Designing a minibinder against a bacterial nucleotidyltransferase

The target is a bacterial nucleotidyltransferase, or possibly one domain of it, and the binder is a helical protein of 77 residues.

Target sequence: MNLNEIKRVLREHKSRLERKYHVGTLGIFGSYVRDEQVEDSDLDILVDFTAPIGLFEFIDLEEELSGLLCTRVDLVSRSALKPYIGKRILSEVQLV

Starting binder: SRRVREAFDLADEVVALPPGDPRQEGIFREFEALSERIMREDPAEAEELKRHMRKFYKNMPIKLEEMRDFIIRTINQ

Modelled complex:
Amino acid sequence: MNLNEIKRVLREHKSRLERKYHVGTLGIFGSYVRDEQVEDSDLDILVDFTAPIGLFEFIDLEEELSGLLCTRVDLVSRSALKPYIGKRILSEVQLV
Amino acid sequence: SRRVREAFDLADEVVALPPGDPRQEGIFREFEALSERIMREDPAEAEELKRHMRKFYKNMPIKLEEMRDFIIRTINQ
């Protein structure tokens, strides 16, 4: 699944994810954005929530995204980004 | 495991409290104590705990520095 197909699937499901998991924004970063992914690369997804969710809901969201996109998703919340490293991620992220 | 779920219910509670809430310290110390007990007592639960800790810090606020440091130290044991 290429980057454009990934964005399409995420857009198709976004309002459901907003309702179920309090998703505010979704973005793709890392190797998929840089076209450096290999067969077993994780898909890096940045999420920002409109309200806090717990650990098990975060795990459920990550697993659901992995199923929808047929690849292992590495989910990171914007609230967890360190200021310096977060600036690098935000400079390359492609929002859905 | 029940003890691992209990630990992360405590951790989720710390995150849910407003910044500076006086209850945060006590609840964090309960999380810390339970996590240390799990690490000492049951290797299988210890691995489950560490697996969940690897997910937890990807969603926890960066400002909770002491808790993040504890989690990182525990993962590396």

The target site includes the helical residues Leu55, Phe56, Phe58, Ile59, Glu62, Ser79 and Ala80, the strand residues Phe49 and Asp74 to Ser77, and the loop residues Ile53 and Gly54. The binder meets it with helix 1, helix 3 and the following loop.

Every structure and outcome here is a computed prediction, and no binding has been measured. Each round makes several mutations in the parent sequence, the best binder so far, and is judged against it.

1. Arginine 5 to valine, phenylalanine 8 to leucine, histidine 52 to phenylalanine and asparagine 59 to histidine rank far lower. The binder's positions 5, 8 and 52 originally enclose target Leu55 and Phe56, and their replacements make only faint contact at most. His59 meets target Phe58 but lacks the asparagine's hydrogen bonds to target Ser77 and the Ile53 backbone. Reduced hydrophobic cover is a plausible cost.

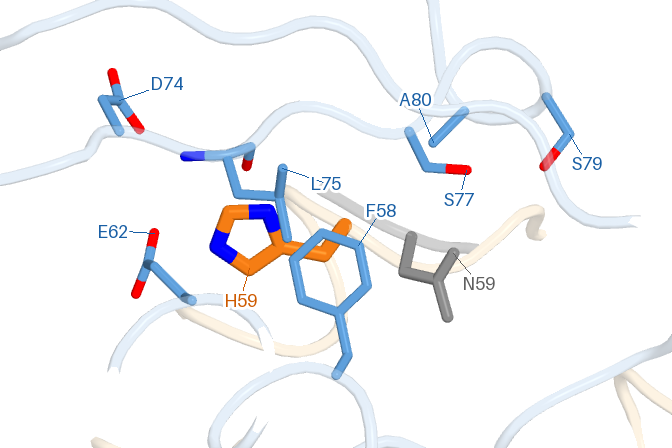
Asparagine 59 to histidine near target Phe58 and Ser77, with the old side chain gray, the new one orange and target residues blue. In every panel, a dashed line is a polar contact in that particular model; some don't hold up in repeat predictions, and the text doesn't count them.

2. Phenylalanine 56 to leucine, methionine 60 to histidine, proline 61 to histidine and isoleucine 62 to leucine score far below the parent sequence. In the parent, binder Phe56 rests on target Leu55, and the loop residue Ile62 touches target Lys82 and shares a backbone hydrogen bond with Ser79. The variant has no reliable placement, so its contacts cannot explain the result.

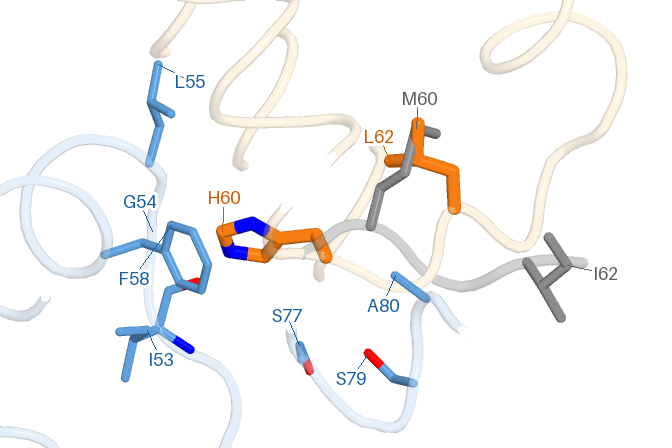
Isoleucine 62 to leucine and methionine 60 to histidine, overlaid on the earlier pose near target Ser79 and Ala80.

3. With arginine 5 to glycine, asparagine 59 to arginine and isoleucine 62 to leucine, predicted affinity is much lower. Binder Arg59 reaches target Gly54, Leu55 and Phe58, but Gly5 only grazes target Phe56, and Leu62 lacks the backbone bond to target Ser79. Glycine offers no side chain for packing and tends to weaken helices, which may contribute.

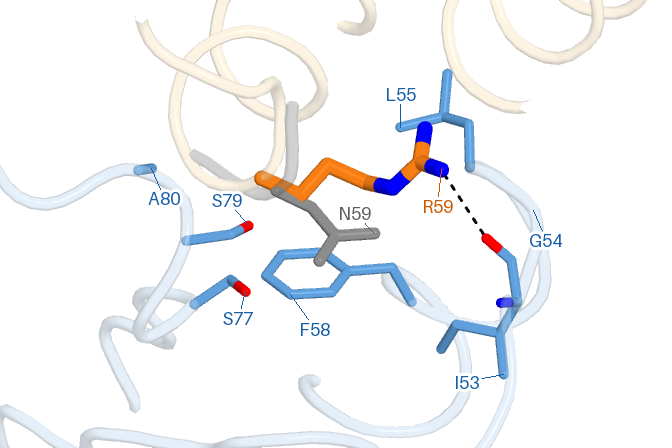
Asparagine 59 to arginine among target Ile53, Gly54, Leu55 and Phe58.

4. Aspartate 12 to glutamine, phenylalanine 56 to tyrosine and arginine 68 to alanine are expected to hurt badly. Binder Asp12 lies against target Gly54 and hydrogen-bonds to the Leu55 backbone, whereas Gln12 loses that bond. A short carboxylate is well suited to an exposed backbone NH, so this may matter. Binder Tyr56 still meets target Leu55, and position 68 is peripheral.

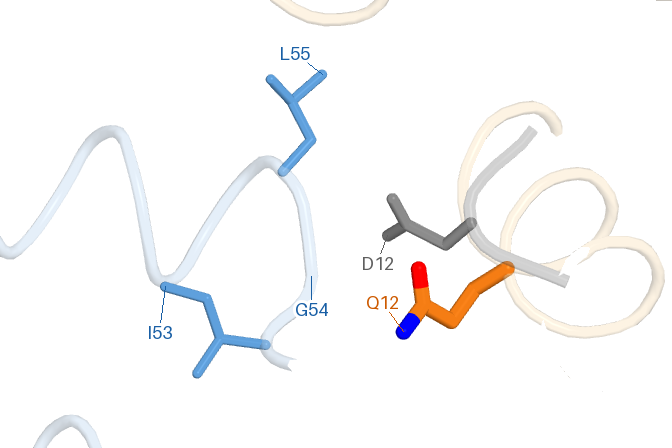
Aspartate 12 to glutamine beside target Ile53, Gly54 and Leu55.

5. Aspartate 12 to tryptophan, lysine 55 to arginine, asparagine 59 to valine and isoleucine 62 to glutamate rank far lower. The parent's Lys55 lies along target Ile59 and forms a salt bridge with Glu62. Arginine keeps that charge, while tryptophan cannot accept a hydrogen bond as binder Asp12 does. The pose is too uncertain to identify a cause.

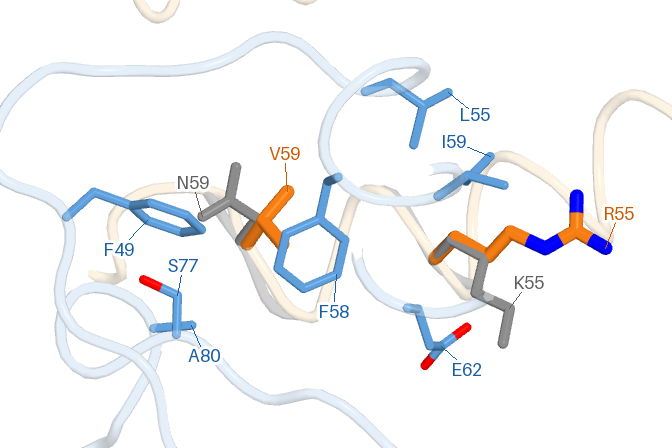
Asparagine 59 to valine and lysine 55 to arginine, overlaid on the earlier pose near target Phe58, Ile59 and Glu62.

6. Predicted affinity after arginine 5 to tyrosine, aspartate 12 to asparagine, asparagine 59 to aspartate and proline 61 to tyrosine is far lower. No dependable pose emerges. The binder loses a charge beside the target Leu55 backbone and gains one beside hydrophobic target Phe58, and either could be unfavorable.

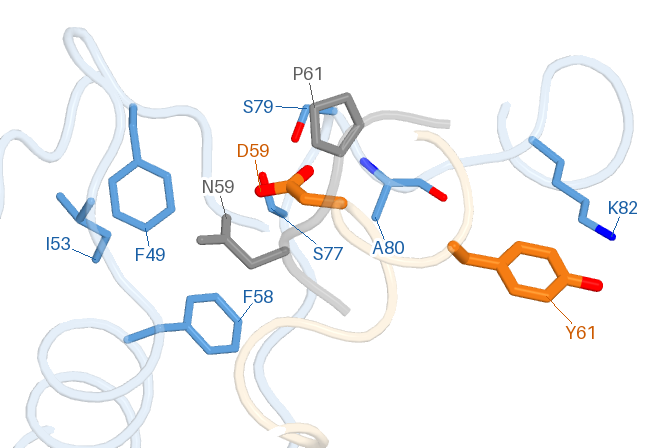
Proline 61 to tyrosine and asparagine 59 to aspartate, overlaid on the earlier pose near target Phe58, Ser77 and Ser79.

7. Phenylalanine 8 to leucine, aspartate 12 to glutamate, methionine 60 to glutamine and isoleucine 62 to valine score well below the parent sequence. Binder Glu12 keeps the bond to target Leu55 but leaves Gly54, and Leu8 reaches target Leu55 without Phe56. Binder Val62 loses steady contact, and Asn59 parts from target Ser77. Keeping one hydrogen bond apparently cannot offset these scattered losses.

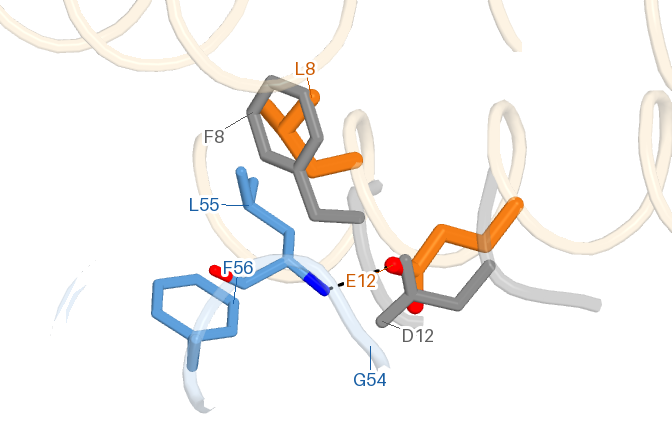
Aspartate 12 to glutamate and phenylalanine 8 to leucine beside target Gly54, Leu55 and Phe56.

8. Histidine 52 to phenylalanine, asparagine 59 to leucine, leucine 64 to aspartate and aspartate 69 to glutamate rank lower. Binder Phe52 adds contact with target Ile59, Leu59 lies on target Phe58, and positions 64 and 69 make no steady contact. The binder shifts, however, and its Lys55 loses the salt bridge to target Glu62, which may outweigh the added packing.

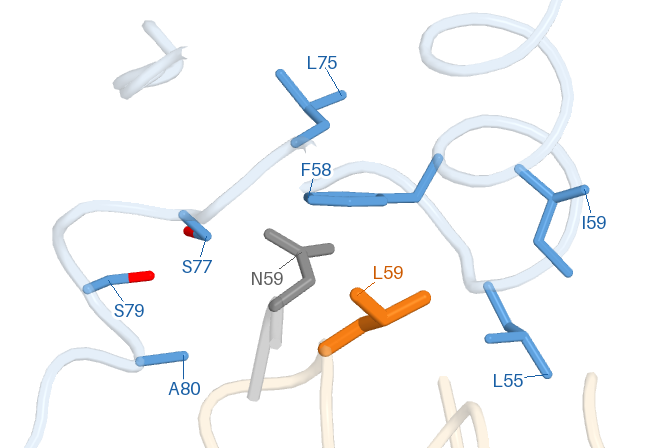
Asparagine 59 to leucine near target Leu55, Phe58 and Ser77.

9. Arginine 5 to asparagine, aspartate 12 to phenylalanine, phenylalanine 56 to asparagine and arginine 68 to valine are expected to hurt greatly. The binder cannot be placed with confidence. The mutations remove an aromatic partner for target Leu55 and the carboxylate that meets its backbone, which may leave both poorly matched.

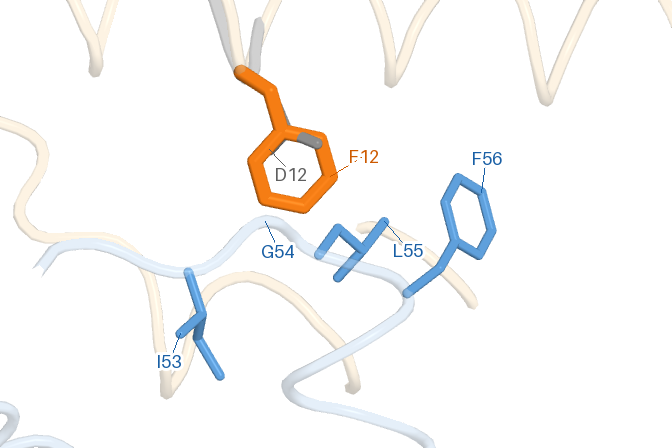
Aspartate 12 to phenylalanine, overlaid on the earlier pose near target Gly54 and Leu55.

10. Arginine 5 to histidine, phenylalanine 8 to leucine and lysine 55 to tryptophan give a far lower predicted affinity. The pose is unresolved. Binder positions 5 and 8, which cover target Phe56 in the parent, become shorter, and tryptophan cannot form lysine's salt bridge with target Glu62.

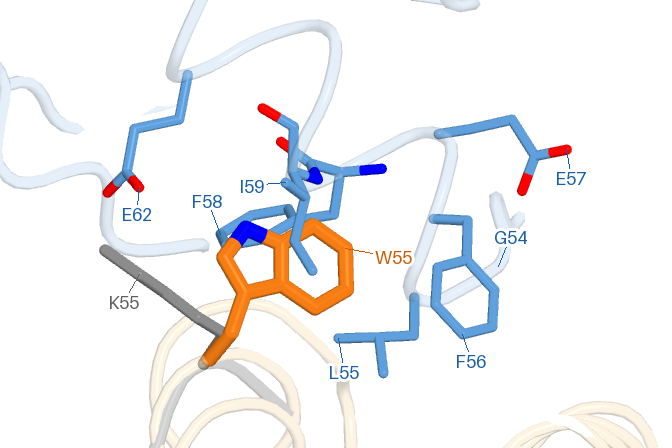
Lysine 55 to tryptophan, overlaid on the earlier pose near target Phe58, Ile59 and Glu62.

11. Glutamate 32 to arginine, methionine 60 to histidine and methionine 67 to leucine rank much lower. Binder positions 32 and 67 have no steady target contact before or after, and position 60 only brushes the site. Yet binder Asn59 loses its bond to target Ser77, and Ile62 leaves target Ser79 and Lys82. The effect may be indirect, through the binder's own shape.

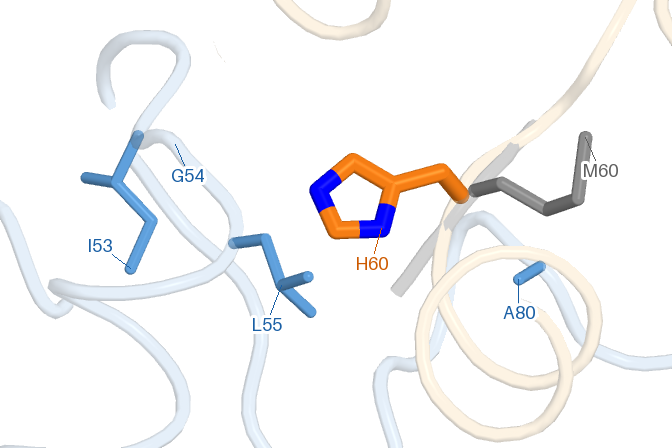
Methionine 60 to histidine near target Ile53 and Ala80.

12. Lysine 55 to asparagine, lysine 58 to leucine and arginine 68 to methionine score below the parent sequence. The two binder lysines pair with target Glu62 and Asp74 respectively, and their neutral replacements lose both salt bridges. The pose shifts, with binder Asn55 on target Leu55 and Phe58, and Leu58 just brushing target Ala80. These charge pairs probably help to position helix 3.

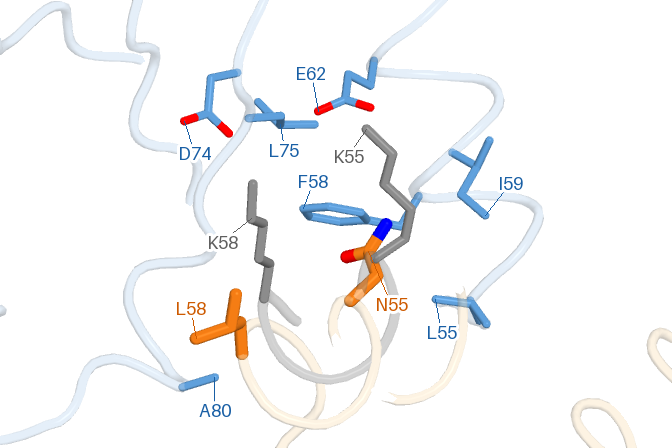
Lysine 55 to asparagine and lysine 58 to leucine near target Phe58, Glu62 and Asp74.

13. Tyrosine 57 to histidine, asparagine 59 to valine and proline 61 to alanine rank higher, and this variant becomes the parent sequence. Binder Val59 gives up the asparagine's hydrogen bonds but stays on target Phe58, a natural partner for a nonpolar side chain. Binder His57 makes no steady contact. In a shifted pose, binder Ala61 settles against target Ser79 and Lys55 gains target Leu55, though binder Lys58 and Ile62 lose backbone bonds. Val59 also appears in round 5, so its value seems to depend on its company.

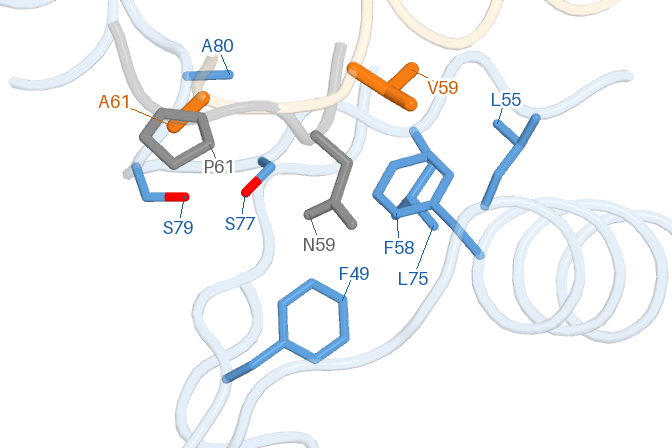
Asparagine 59 to valine and proline 61 to alanine near target Phe58, Ser77 and Ser79.

14. With phenylalanine 8 to methionine, aspartate 9 to glutamate, valine 59 to leucine and methionine 60 to histidine, predicted affinity is higher, and all four are carried forward. Binder Met8 still spans target Leu55 and Phe56, and the longer Glu9 now reaches that Phe56. Binder Leu59 stays on target Phe58 and adds a backbone bond to Ser79, while both helix 3 lysines gain contact with that ring. Binder Asp12 also escapes the nearby like charge of target Glu57, and His60 remains marginal. Fuller packing may explain the gain, but no single mutation can be credited.

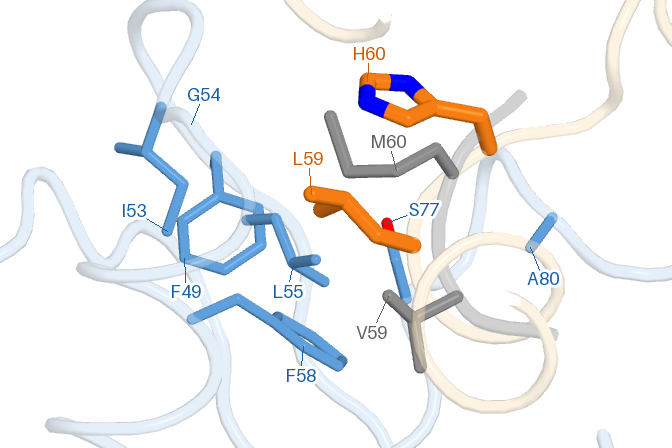
Valine 59 to leucine and methionine 60 to histidine near target Ile53, Phe58 and Ala80.

15. Arginine 5 to glutamine, methionine 8 to tryptophan, lysine 58 to glutamate and leucine 59 to phenylalanine are expected to hurt severely. No trustworthy pose results. Binder Glu58 would face target Asp74 with a like charge, and the larger rings might crowd target Leu55 and Phe58.

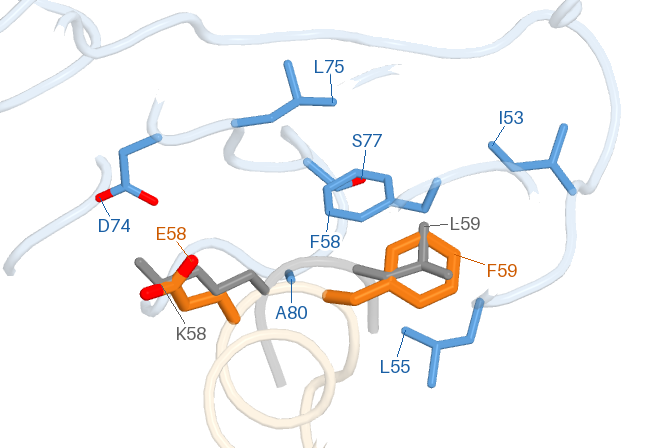
Leucine 59 to phenylalanine and lysine 58 to glutamate near target Phe58 and Asp74.

16. Arginine 5 to lysine, glutamate 9 to leucine, phenylalanine 56 to tyrosine and lysine 58 to isoleucine score far below the parent sequence. The binder's position is uncertain, leaving the cause open. Both changes in helix 1 affect partners of target Phe56, and isoleucine cannot pair with target Asp74 as lysine does.

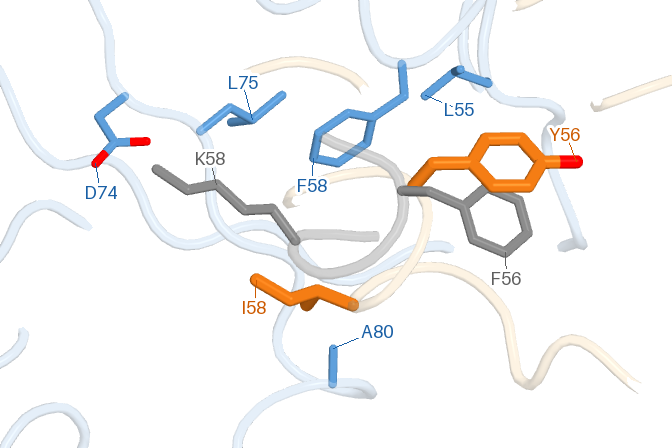
Lysine 58 to isoleucine and phenylalanine 56 to tyrosine near target Leu55, Phe58 and Asp74.

17. Aspartate 12 to tryptophan, histidine 52 to tryptophan, lysine 55 to valine and phenylalanine 56 to isoleucine rank far lower. All four parent residues touch target Leu55, and the variant finds no convincing pose. Greater hydrophobicity seems a poor substitute for their shape and for the polar bonds of binder Asp12 and Lys55.

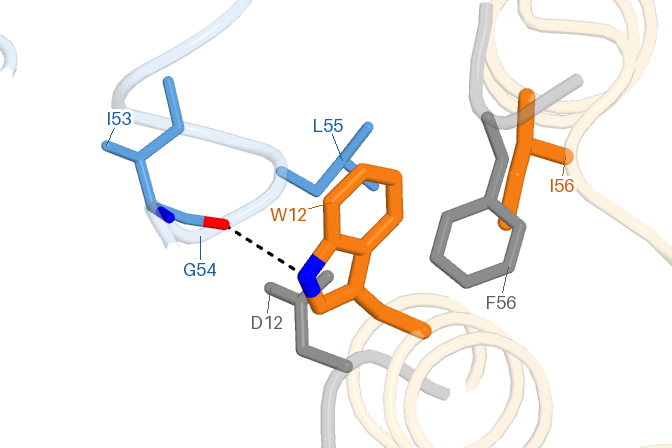
Aspartate 12 to tryptophan and phenylalanine 56 to isoleucine beside target Ile53, Gly54 and Leu55.

18. Histidine 52 to valine, phenylalanine 56 to arginine and lysine 58 to arginine leave predicted affinity far lower. The pose is unreliable. Binder Arg58 retains a charge suited to target Asp74, but the other mutations take two rings away from target Leu55 and put a charge beside it, a likely mismatch.

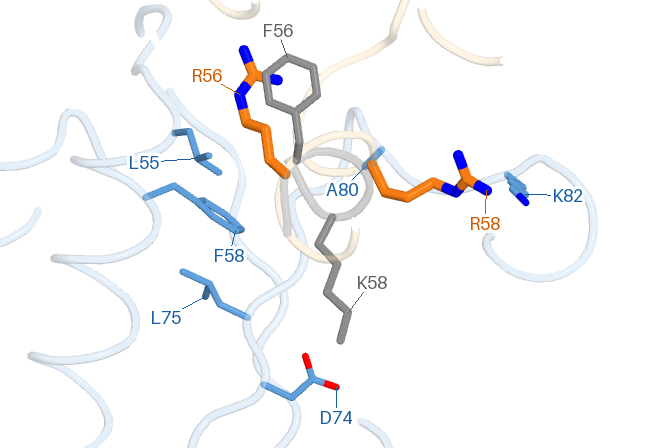
Lysine 58 to arginine and phenylalanine 56 to arginine, overlaid on the earlier pose near target Leu55, Phe58 and Asp74.

19. Lysine 55 to isoleucine, lysine 58 to threonine and alanine 61 to methionine are expected to hurt substantially. Both lysine salt bridges go, with binder Ile55 on target Leu55 and Phe58, Thr58 on target Ala80, and Met61 without steady contact. Binder Arg51 takes over target Glu62, but the pose shifts and binder Asp12 loses its bond to target Leu55. As in round 12, the lysines appear to help hold the binder in register.

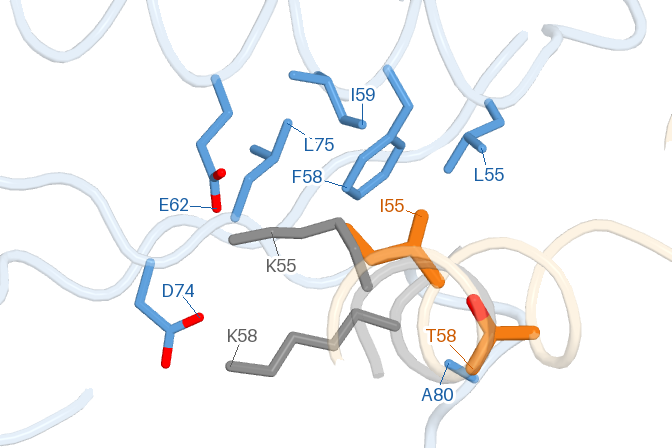
Lysine 55 to isoleucine and lysine 58 to threonine near target Phe58, Glu62 and Asp74.

The best design is that of round 14, which ranks far higher than the start and has a confidently predicted interface. It carries Met8, Glu9, His57, Leu59, His60 and Ala61.

Final binder: SRRVREAMELADEVVALPPGDPRQEGIFREFEALSERIMREDPAEAEELKRHMRKFHKLHAIKLEEMRDFIIRTINQ

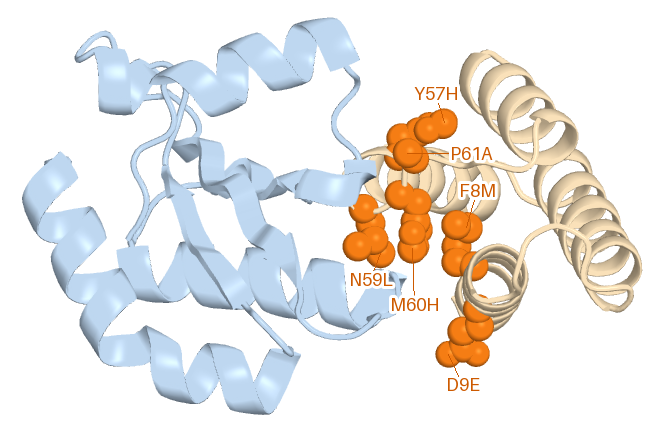
The whole final complex, with the target pale blue, the binder pale orange and side chains that differ from the start as orange spheres.

The predictions favor close cover of the target's hydrophobic patch, with polar anchors at its edges. Binder Met8, His52 and Phe56 surround target Leu55, while the long side chains of binder Arg5, Met8 and Glu9 lie on target Phe56. At binder position 59, valine or leucine can suit target Phe58, given the right neighbors. The anchors are a short carboxylate at binder position 12 for the target Leu55 backbone, and lysines at binder positions 55 and 58, which pack on target Phe58 and pair with Glu62 and Asp74.

The predictions disfavor variants that replace those anchors, shorten binder Arg5, exchange the rings at binder positions 52 and 56, or introduce tryptophan at the interface. Because mutations always come in groups, these preferences reflect patterns across rounds, and no individual effect is isolated.